Designing a minibinder against a Rhodococcus regulator

A tryptophan, with its broad aromatic ring, is the most distinctive residue of this site on a putative MarR family transcriptional regulator from Rhodococcus. Around it lie helices rich in leucine and alanine, several charged residues and a loop near the end of the chain. Nothing here was measured: both the structures and the effects on binding come from computer prediction.

Target sequence: MKYATAGERSVGKSDSGILDASLTTALVRAARMAAAAAEKTLAAENLTLDHWMTLEALASTEGLTMAELRDRTGTPAPTLTRVADKLVSLALIYREVGEDDRRKVRVFLSSRGKSLHKRVAADIRVAEESWLTSKEEVKLREGLRPCAPFR

Starting binder, a 66-residue design with two helices: NPPTPAEKVAIDQDIANHEDGIDILTKKLDKLDAIGSDDQMKIEIYSGLLILFQIRLANARRARAQ

Modelled complex:
């Protein structure tokens, strides 16, 4: 079987073993390195990236159910429940029961949650500017925008 | 069901966006290699993003071909 080696072509040999690593491992390492600035800022607030993923989803869309949060964040349901409970306890998010369907609970950013999100997002942008120009950042983000499912 | 004309336009835009991103990332990696840089953070971040864009491009092309 032929393996694509595109991820290896411009990377020299390294102590990390990137030439021998799976593509999955390479993606995980890249995510960890890119997230380092956010993790530092979040740790000062006693928060993790899982908390951040929920805050980010809520910043882009007003009011989400837990099922919608799970779909957007990829966070397993038990973890997402613990994440949401922590964020409520810190007054960063709040829950409301829907007027038309009392079984539908929606989650919202609070004022404090919006302020925290803005601060962490700014730190992330500063970190990203250390390895991409502003033009490159905009183009890459355009590629990463969610697209509508086609089937 | 094949994509509608409106869906085809959206898919073509996604393809173009991902092709542009791949070009940017490839050039960044090529430059690091040309100057002999050992900036491991940049190498791994650019490589990881390149993998991601290549996967998303393949998915968009498959959707377009239906």
């Amino acid at each position: 079987m032929k393996y694509a080696t595109a991820g290896e072509r411009s990377v020299g040999k390294s102590d990390s073993g990137i030439l021998d690593a799976s593509l999955t491992t390479a993606l995980v390492r890249a995510a960890r390195m890119a997230a380092a600035a956010a993790e530092k800022t979040l740790a000062a607030e006693n928060l993790t990236l899982d908390h951040w993923m929920t805050l980010e989803a809520l910043a882009s869309t007003e009011g989400l159910t837990m099922a919608e949060l799970r779909d957007r964040t990829g966070t397993p349901a038990p973890t997402l429940t613990r994440v949401a409970d922590k964020l409520v306890s810190l007054a960063l998010i709040y829950r409301e029961v829907g007027e038309d369907d009392r079984r539908k609970v929606r989650v919202f950013l609070s004022s404090r949650g919006k302020s925290l999100h803005k601060r962490v997002a700014a730190d992330i942008r500063v970190a990203e500017e250390s390895w991409l120009t502003s033009k490159e950042e905009v183009k890459l983000r355009e590629g990463l925008r969610p697209c509508a499912p086609f089937r | 069901n094949p994509p509608t004309p409106a869906e085809k336009v959206a898919i073509d835009q996604d393809i173009a966006n991902h092709e542009d991103g791949i070009d940017i990332l490839t050039k960044k990696l090529d430059k690091l290699d040309a100057i002999g840089s050992d900036d491991q953070m940049k190498i791994e971040i650019y490589s990881g993003l390149l993998i991601l864009f290549q996967i998303r491009l393949a998915n968009a092309r498959r959707a377009r071909a239906q």

At the start, the binder's first helix runs along the target from Glu136 to Cys147, and its second meets the target's Trp131, Met33 and several leucines. Each step edits the incumbent, the best design so far, and is compared with it.

What happens when the binder's Asp14 goes to Glu, Leu25 to Phe, Leu29 to Ile and Glu44 to Phe? The variant ranks lower, and the edits are dropped. In the incumbent, Asp14 rests on the target's Cys147, Leu25 on its Leu140, and Glu44 pairs with its Arg29. The variant has no reliable placement, so its contacts cannot be read and no single edit can be blamed.

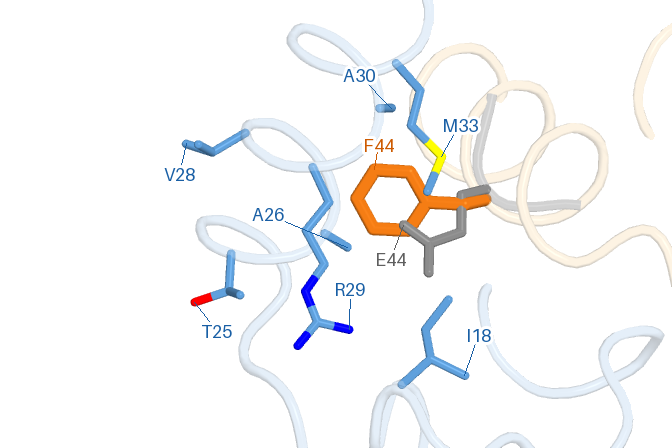
Glu44 to Phe, overlaid on the earlier pose near the target's Ile18, Arg29 and Met33, with the old side chain gray, the new one orange and target residues blue. Dashes in these pictures mark polar contacts in a single prediction; some don't hold up in repeat predictions, and the text doesn't count them.

How does His18 to Leu fare in the binder's first helix? It is predicted to improve binding and is kept. Histidine lay against the target's Gly143 and hydrogen-bonded to its backbone; leucine keeps only the packing. Glycine leaves a flat patch on a helix, and a nonpolar cover may suit it better than a polar ring.

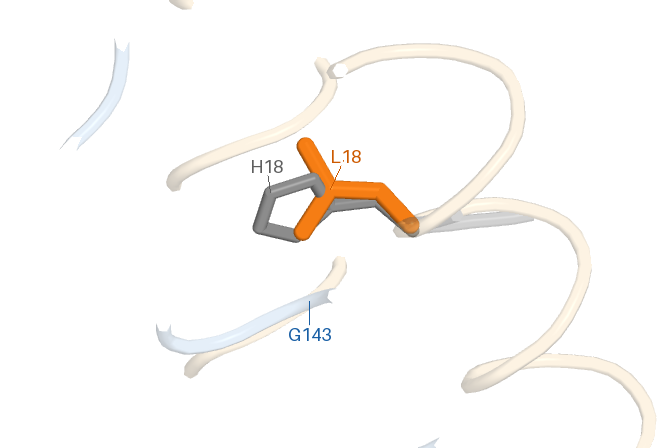
His18 to Leu beside the target's Gly143.

What about Pro3 to Arg, in the binder's opening loop? The ranking is about level, and the incumbent stays. Neither residue makes lasting contact with the target. The binder's Asp20 stops packing against the target's Lys139, at no evident cost.

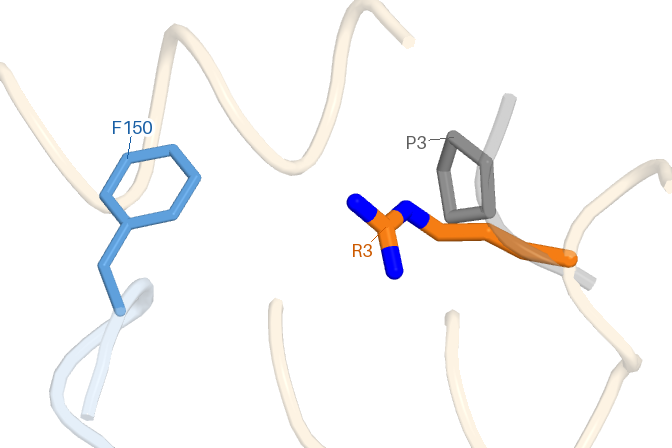
Pro3 to Arg, with the target's Phe150.

What does Arg56 to Lys do in the binder's second helix? The modelled interaction gets stronger, and lysine is carried forward. Arginine hydrogen-bonded to the backbone of the target's Gly143 and Arg145 and leaned on Leu144; lysine bonds to the backbone of all three. Carbonyl oxygens are exposed where this helix ends, and a compact positive group probably caps them well. That apparently outweighs the packing lost by the binder's Asp20 and Leu52.

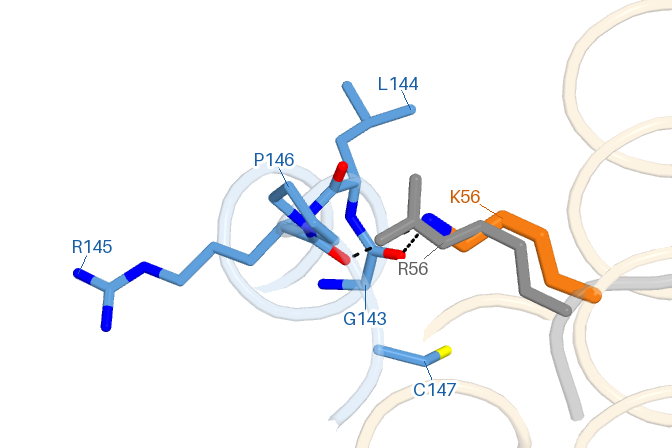
Arg56 to Lys beside the target's Gly143, Leu144 and Arg145.

How does the binder's Glu44 to Phe perform alone? It scores below the incumbent and is set aside. The ring lies against the target's Ile18, Arg29 and Met33, but the salt bridge to Arg29 is gone. In this setting, the added packing seems not to repay the lost charge pair.

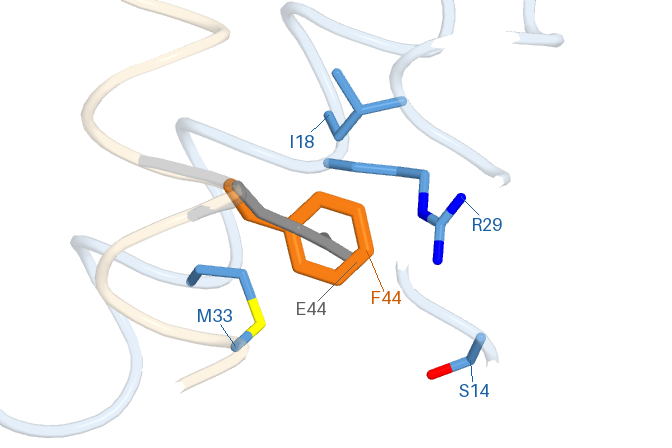
Glu44 to Phe among the target's Ile18, Arg29 and Met33.

What follows from Asn1 to Glu, Ile11 to Leu, Asp14 to Tyr and Lys28 to Val in the binder? The variant comes out far behind in the prediction. Leu11 and Tyr14 pack on the target's Cys147 and Glu1 grazes its Arg151, but Asp14's hydrogen bond to the target's Ala148 backbone disappears, as does Lys28's salt bridge to its Glu136. The binder's Lys42 and Leu49 also leave the target's Trp131. New polar links to the target's Thr133 and Glu137 evidently do not compensate, though the blame cannot be apportioned.

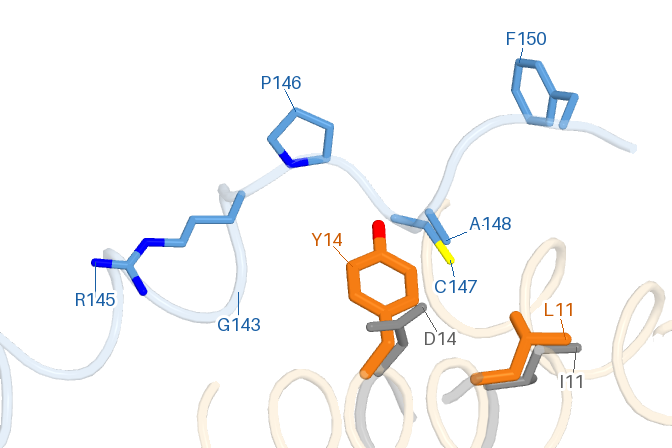
Asp14 to Tyr and Ile11 to Leu near the target's Cys147, Ala148 and Phe150.

Where do the binder edits Asp14 to Ser, Leu29 to Ile, Asp30 to Asn and Phe53 to Tyr lead? They are predicted to impair binding and are discarded. Tyr53 keeps the old ring's packing and adds a hydrogen bond to the target's Leu140 backbone. However, Ser14 lacks the bond to the target's Ala148, Ile29 loses touch with its Tyr3, and the binder's Lys56 trades its backbone bonds for packing. Any of these losses could contribute; the binder's position 30 stays clear of the target.

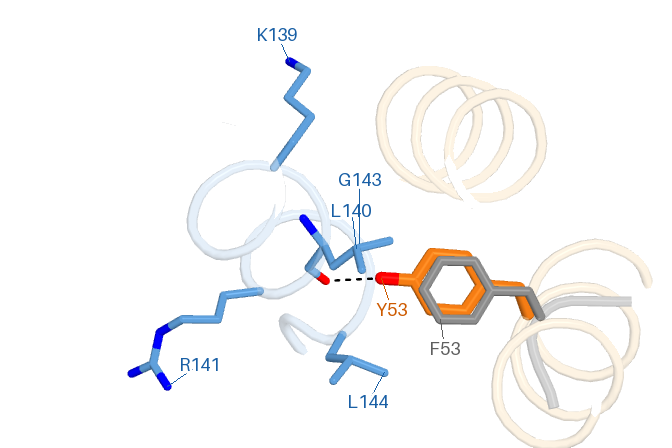
Phe53 to Tyr beside the target's Leu140, Gly143 and Leu144.

What if the binder takes Leu18 to Asp, Leu29 to Phe, Lys42 to His and Phe53 to Trp? It ranks far lower, with no dependable docked position. In the incumbent, Leu18 and Phe53 both cover the target's Gly143, while Lys42 lies on its Trp131. A charge and a bulkier ring on the glycine patch are plausible problems, but neither is tested alone.

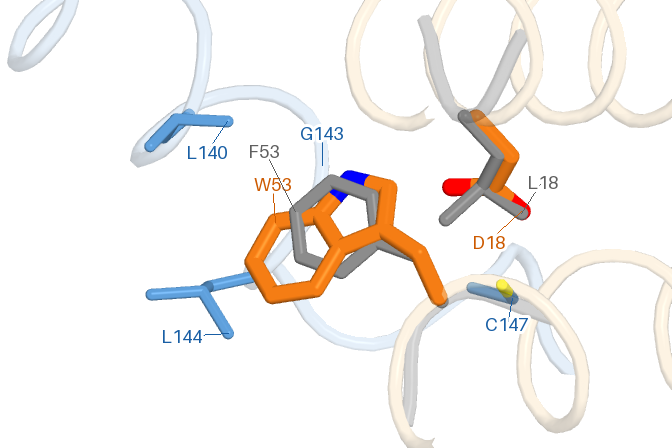
Phe53 to Trp and Leu18 to Asp, overlaid on the earlier pose near the target's Leu140, Gly143 and Leu144.

What comes of Asp23 to Glu, Met41 to Lys, Glu44 to Phe and Ile51 to Glu in the binder? This set comes out ahead in the prediction, and all four edits join the incumbent. Position 41 moves from the target's Trp131 to its Met33, and Phe44 packs on the target's Arg29 and Met33. Glu51 only brushes the leucine-rich surface that isoleucine occupied, while the binder's Leu52 and Ile55 now pack there, on the target's Leu27 and Leu23. The binder's Ala10 gains a backbone hydrogen bond to the target's Arg151, and Glu23 makes no steady contact. Since Phe44 ranked lower alone, the credit goes to the combination.

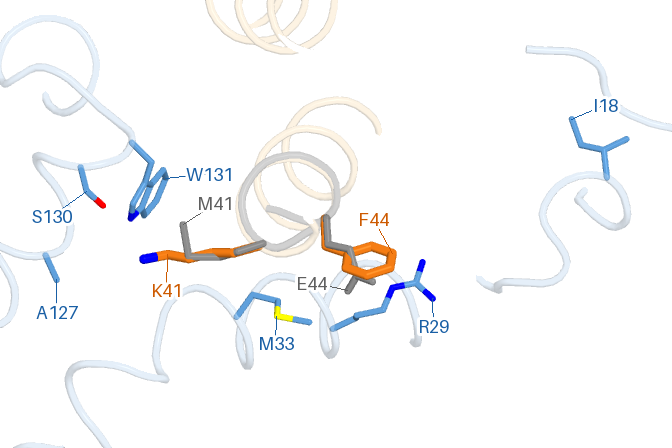
Glu44 to Phe and Met41 to Lys near the target's Arg29, Met33 and Trp131.

What is the effect of the binder's Asp14 to Asn? The modelled interaction gets much weaker, so aspartate stays. By now Asp14 packs on the target's Cys147, bonds to its Ala148 backbone and forms a salt bridge with its Arg151. Asparagine, similar in size but neutral, hardly reaches Cys147 and makes neither polar link. The binder's Ala10 also loses its bond to Arg151, which suggests that the carboxylate helps hold this target loop in place.

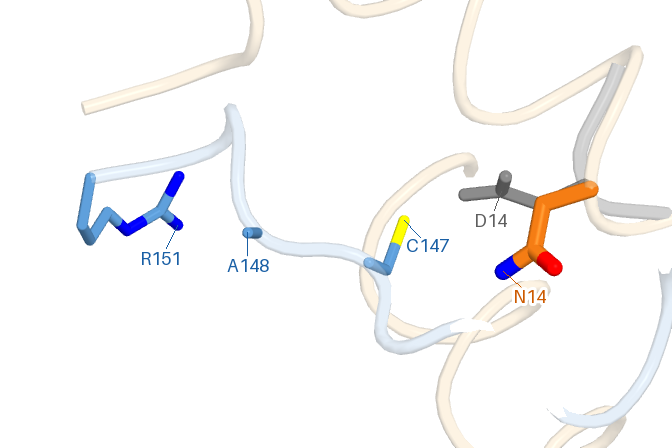
Asp14 to Asn beside the target's Cys147, Ala148 and Arg151.

How does the binder respond to Lys28 to Arg? The prediction is essentially unchanged, and lysine remains. Both form a salt bridge with the target's Glu136, so either positive side chain appears to serve.

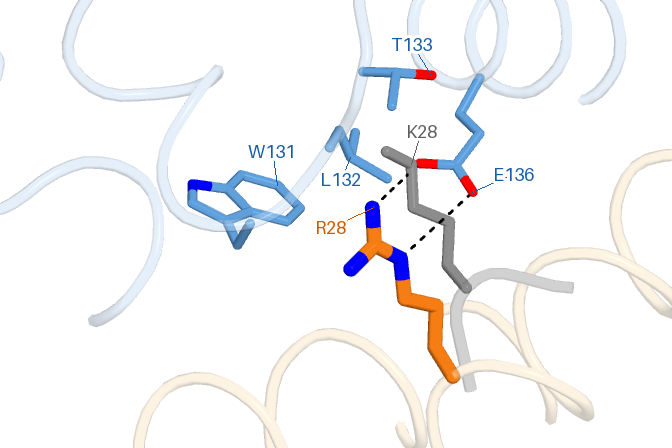
Lys28 to Arg near the target's Trp131 and Glu136.

What about Ala10 to Phe, Leu25 to Ala, Leu49 to Ile and Lys56 to Gln in the binder? The variant scores far below the incumbent, and no trustworthy complex emerges. The edits shrink the side chain covering the target's Leu140, remove the charge capping its helix and add bulk near its Arg151. Each could be costly, but their effects cannot be separated.

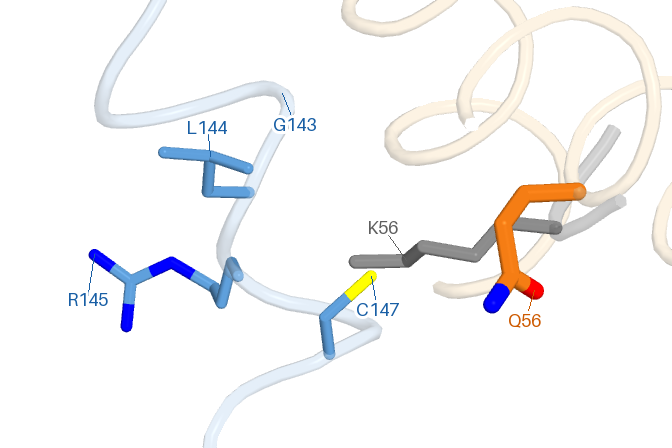
Lys56 to Gln near the target's Gly143, Leu144 and Arg145.

How do the binder edits Ala10 to Glu, Asn17 to Arg, Phe44 to Glu and Tyr46 to Leu turn out? They rank lower and are not kept. The binder shifts, and both its positions 10 and 14 lose their links to the target's Arg151. Arg17 brings a positive charge close to the target's Arg145, Glu44 fails to recover its salt bridge with the target's Arg29, and Leu46 lacks tyrosine's hydrogen bond to the target's Trp131. No one cause is isolated.

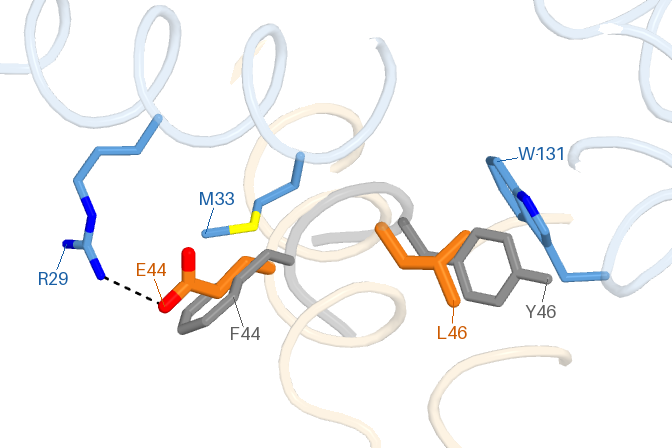
Phe44 to Glu and Tyr46 to Leu near the target's Arg29, Met33 and Trp131.

What does the binder's Tyr46 to Leu do by itself? It is predicted to impair binding severely and is rejected. Leucine still packs on the target's Trp131 but has no hydroxyl to bond to its backbone. The binder's Lys28 picks up such a bond without rescuing the design, so tyrosine's pairing of ring and hydroxyl probably matters. The contacts do not explain why the previous step, which included this edit, suffered less.

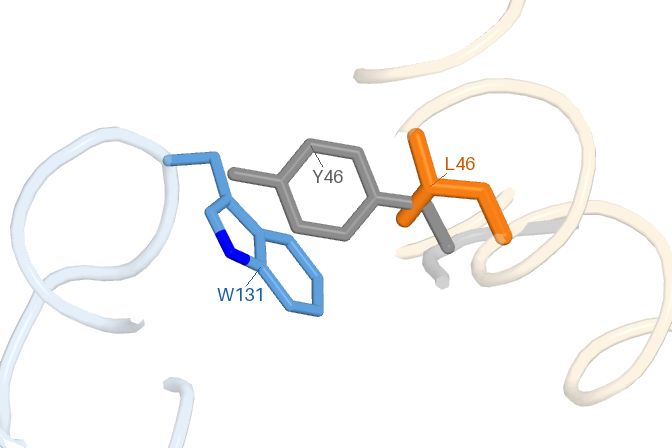
Tyr46 to Leu beside the target's Trp131.

What happens with Lys41 to Pro in the binder's second helix? It scores about the same, leaving the incumbent in place. Proline packs on the target's Met33 as lysine did. It often disrupts helices, but may be tolerated this close to the start of one.

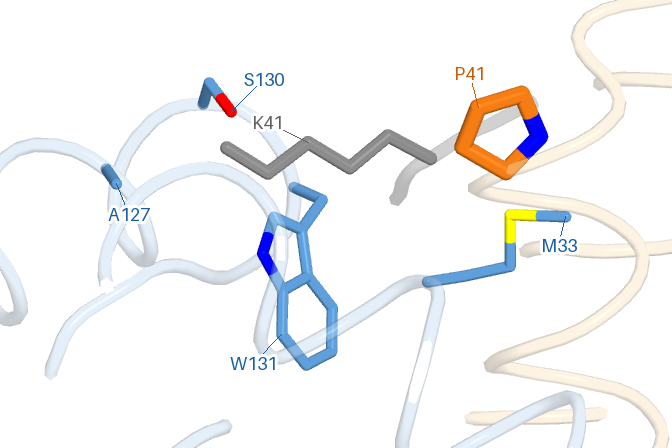
Lys41 to Pro near the target's Met33 and Trp131.

And Lys41 to Arg at the same binder position? The ranking again holds level, and lysine stays. Arginine replaces packing on the target's Met33 with a hydrogen bond to its backbone. With such different side chains doing equally well, this position seems permissive.

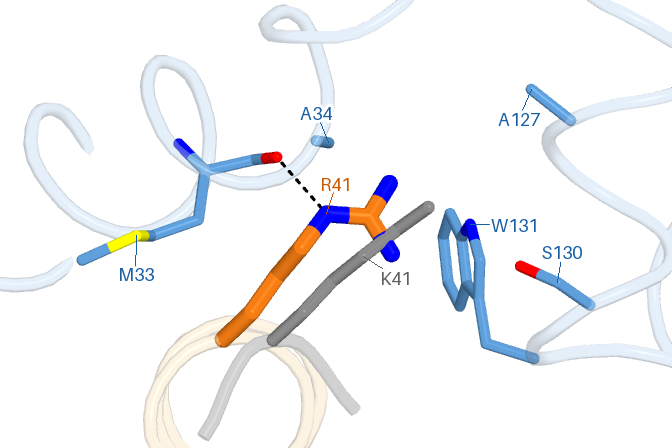
Lys41 to Arg near the target's Met33, Ala34 and Trp131.

How does Ile55 to Phe fare in the binder's second helix? It ranks higher and becomes the incumbent. Both side chains pack on the target's Leu23, so no new partner explains the gain. The larger ring may simply cover that leucine more fully.

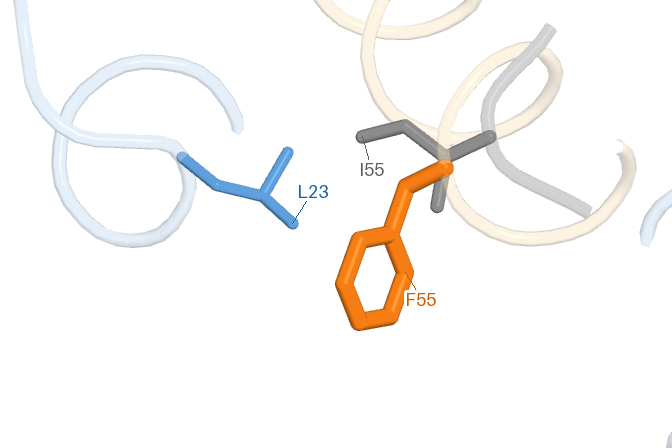
Ile55 to Phe beside the target's Leu23.

What results from the binder's Asp14 to Pro? The variant comes out behind in the prediction and is dropped. Proline still packs on the target's Cys147 but makes no polar link to its Ala148 or Arg151; the binder shifts, and its Ala10 lets go of Arg151. This again points to the carboxylate, though the contacts leave open why proline costs less than asparagine.

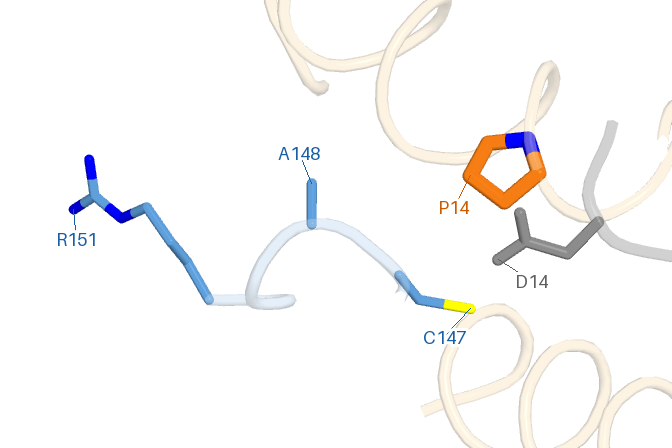
Asp14 to Pro beside the target's Cys147, Ala148 and Arg151.

What does Leu52 to Ile do in the binder's second helix? The modelled interaction gets weaker, so leucine is retained. Both pack on the target's Leu27. Elsewhere, the binder's Leu49 gains packing on the target's Leu144 and its Asn17 leaves the target's Glu142. These changes give no clear cause, although isoleucine's branch next to the backbone may fit the helix less well.

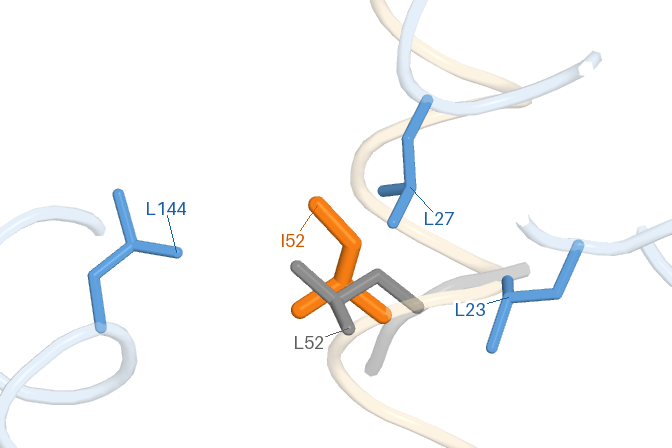
Leu52 to Ile among the target's Leu23, Leu27 and Leu144.

The best design overall carries His18 to Leu, Asp23 to Glu, Met41 to Lys, Glu44 to Phe, Ile51 to Glu, Ile55 to Phe and Arg56 to Lys. It ranks far higher than the start, and its interface is predicted with confidence. Its Glu51 now forms a salt bridge with the target's Arg9.

Final sequence: NPPTPAEKVAIDQDIANLEDGIEILTKKLDKLDAIGSDDQKKIFIYSGLLELFQFKLANARRARAQ

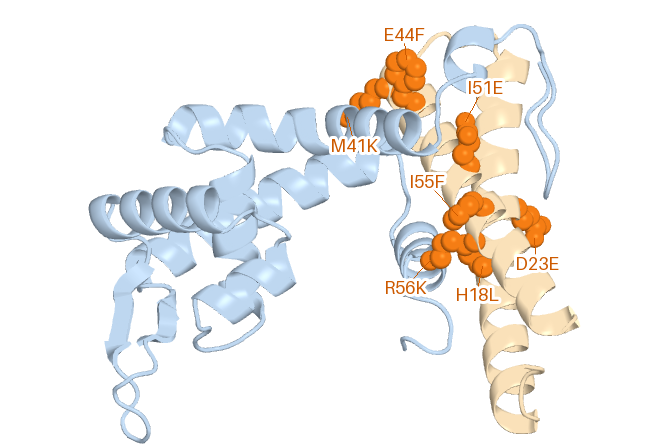
The final complex, with the target pale blue, the binder pale orange and side chains that differ from the start as orange spheres.

For this target, the predictions favor a nonpolar center held by well-placed polar contacts. The clearest polar needs in the binder are Asp14 for the target's Ala148 and Arg151, Tyr46 for its Trp131, and Lys56 for the backbone at its helix end. Lysine or arginine at binder position 28 suits the target's Glu136. For packing, the predictions prefer the binder's Leu18 over the target's Gly143, Leu52 against its Leu27 and Phe55 against its Leu23. The binder's Ile24, Leu25, Ile45 and Phe53 complete the modelled core, though none is tested alone.

Binder positions 3 and 41 tolerate the changes tried, while Phe44 succeeds only alongside other edits. The predictions argue against neutralizing Asp14, replacing Tyr46 with an aliphatic side chain, or assuming that isoleucine can stand in for Leu52.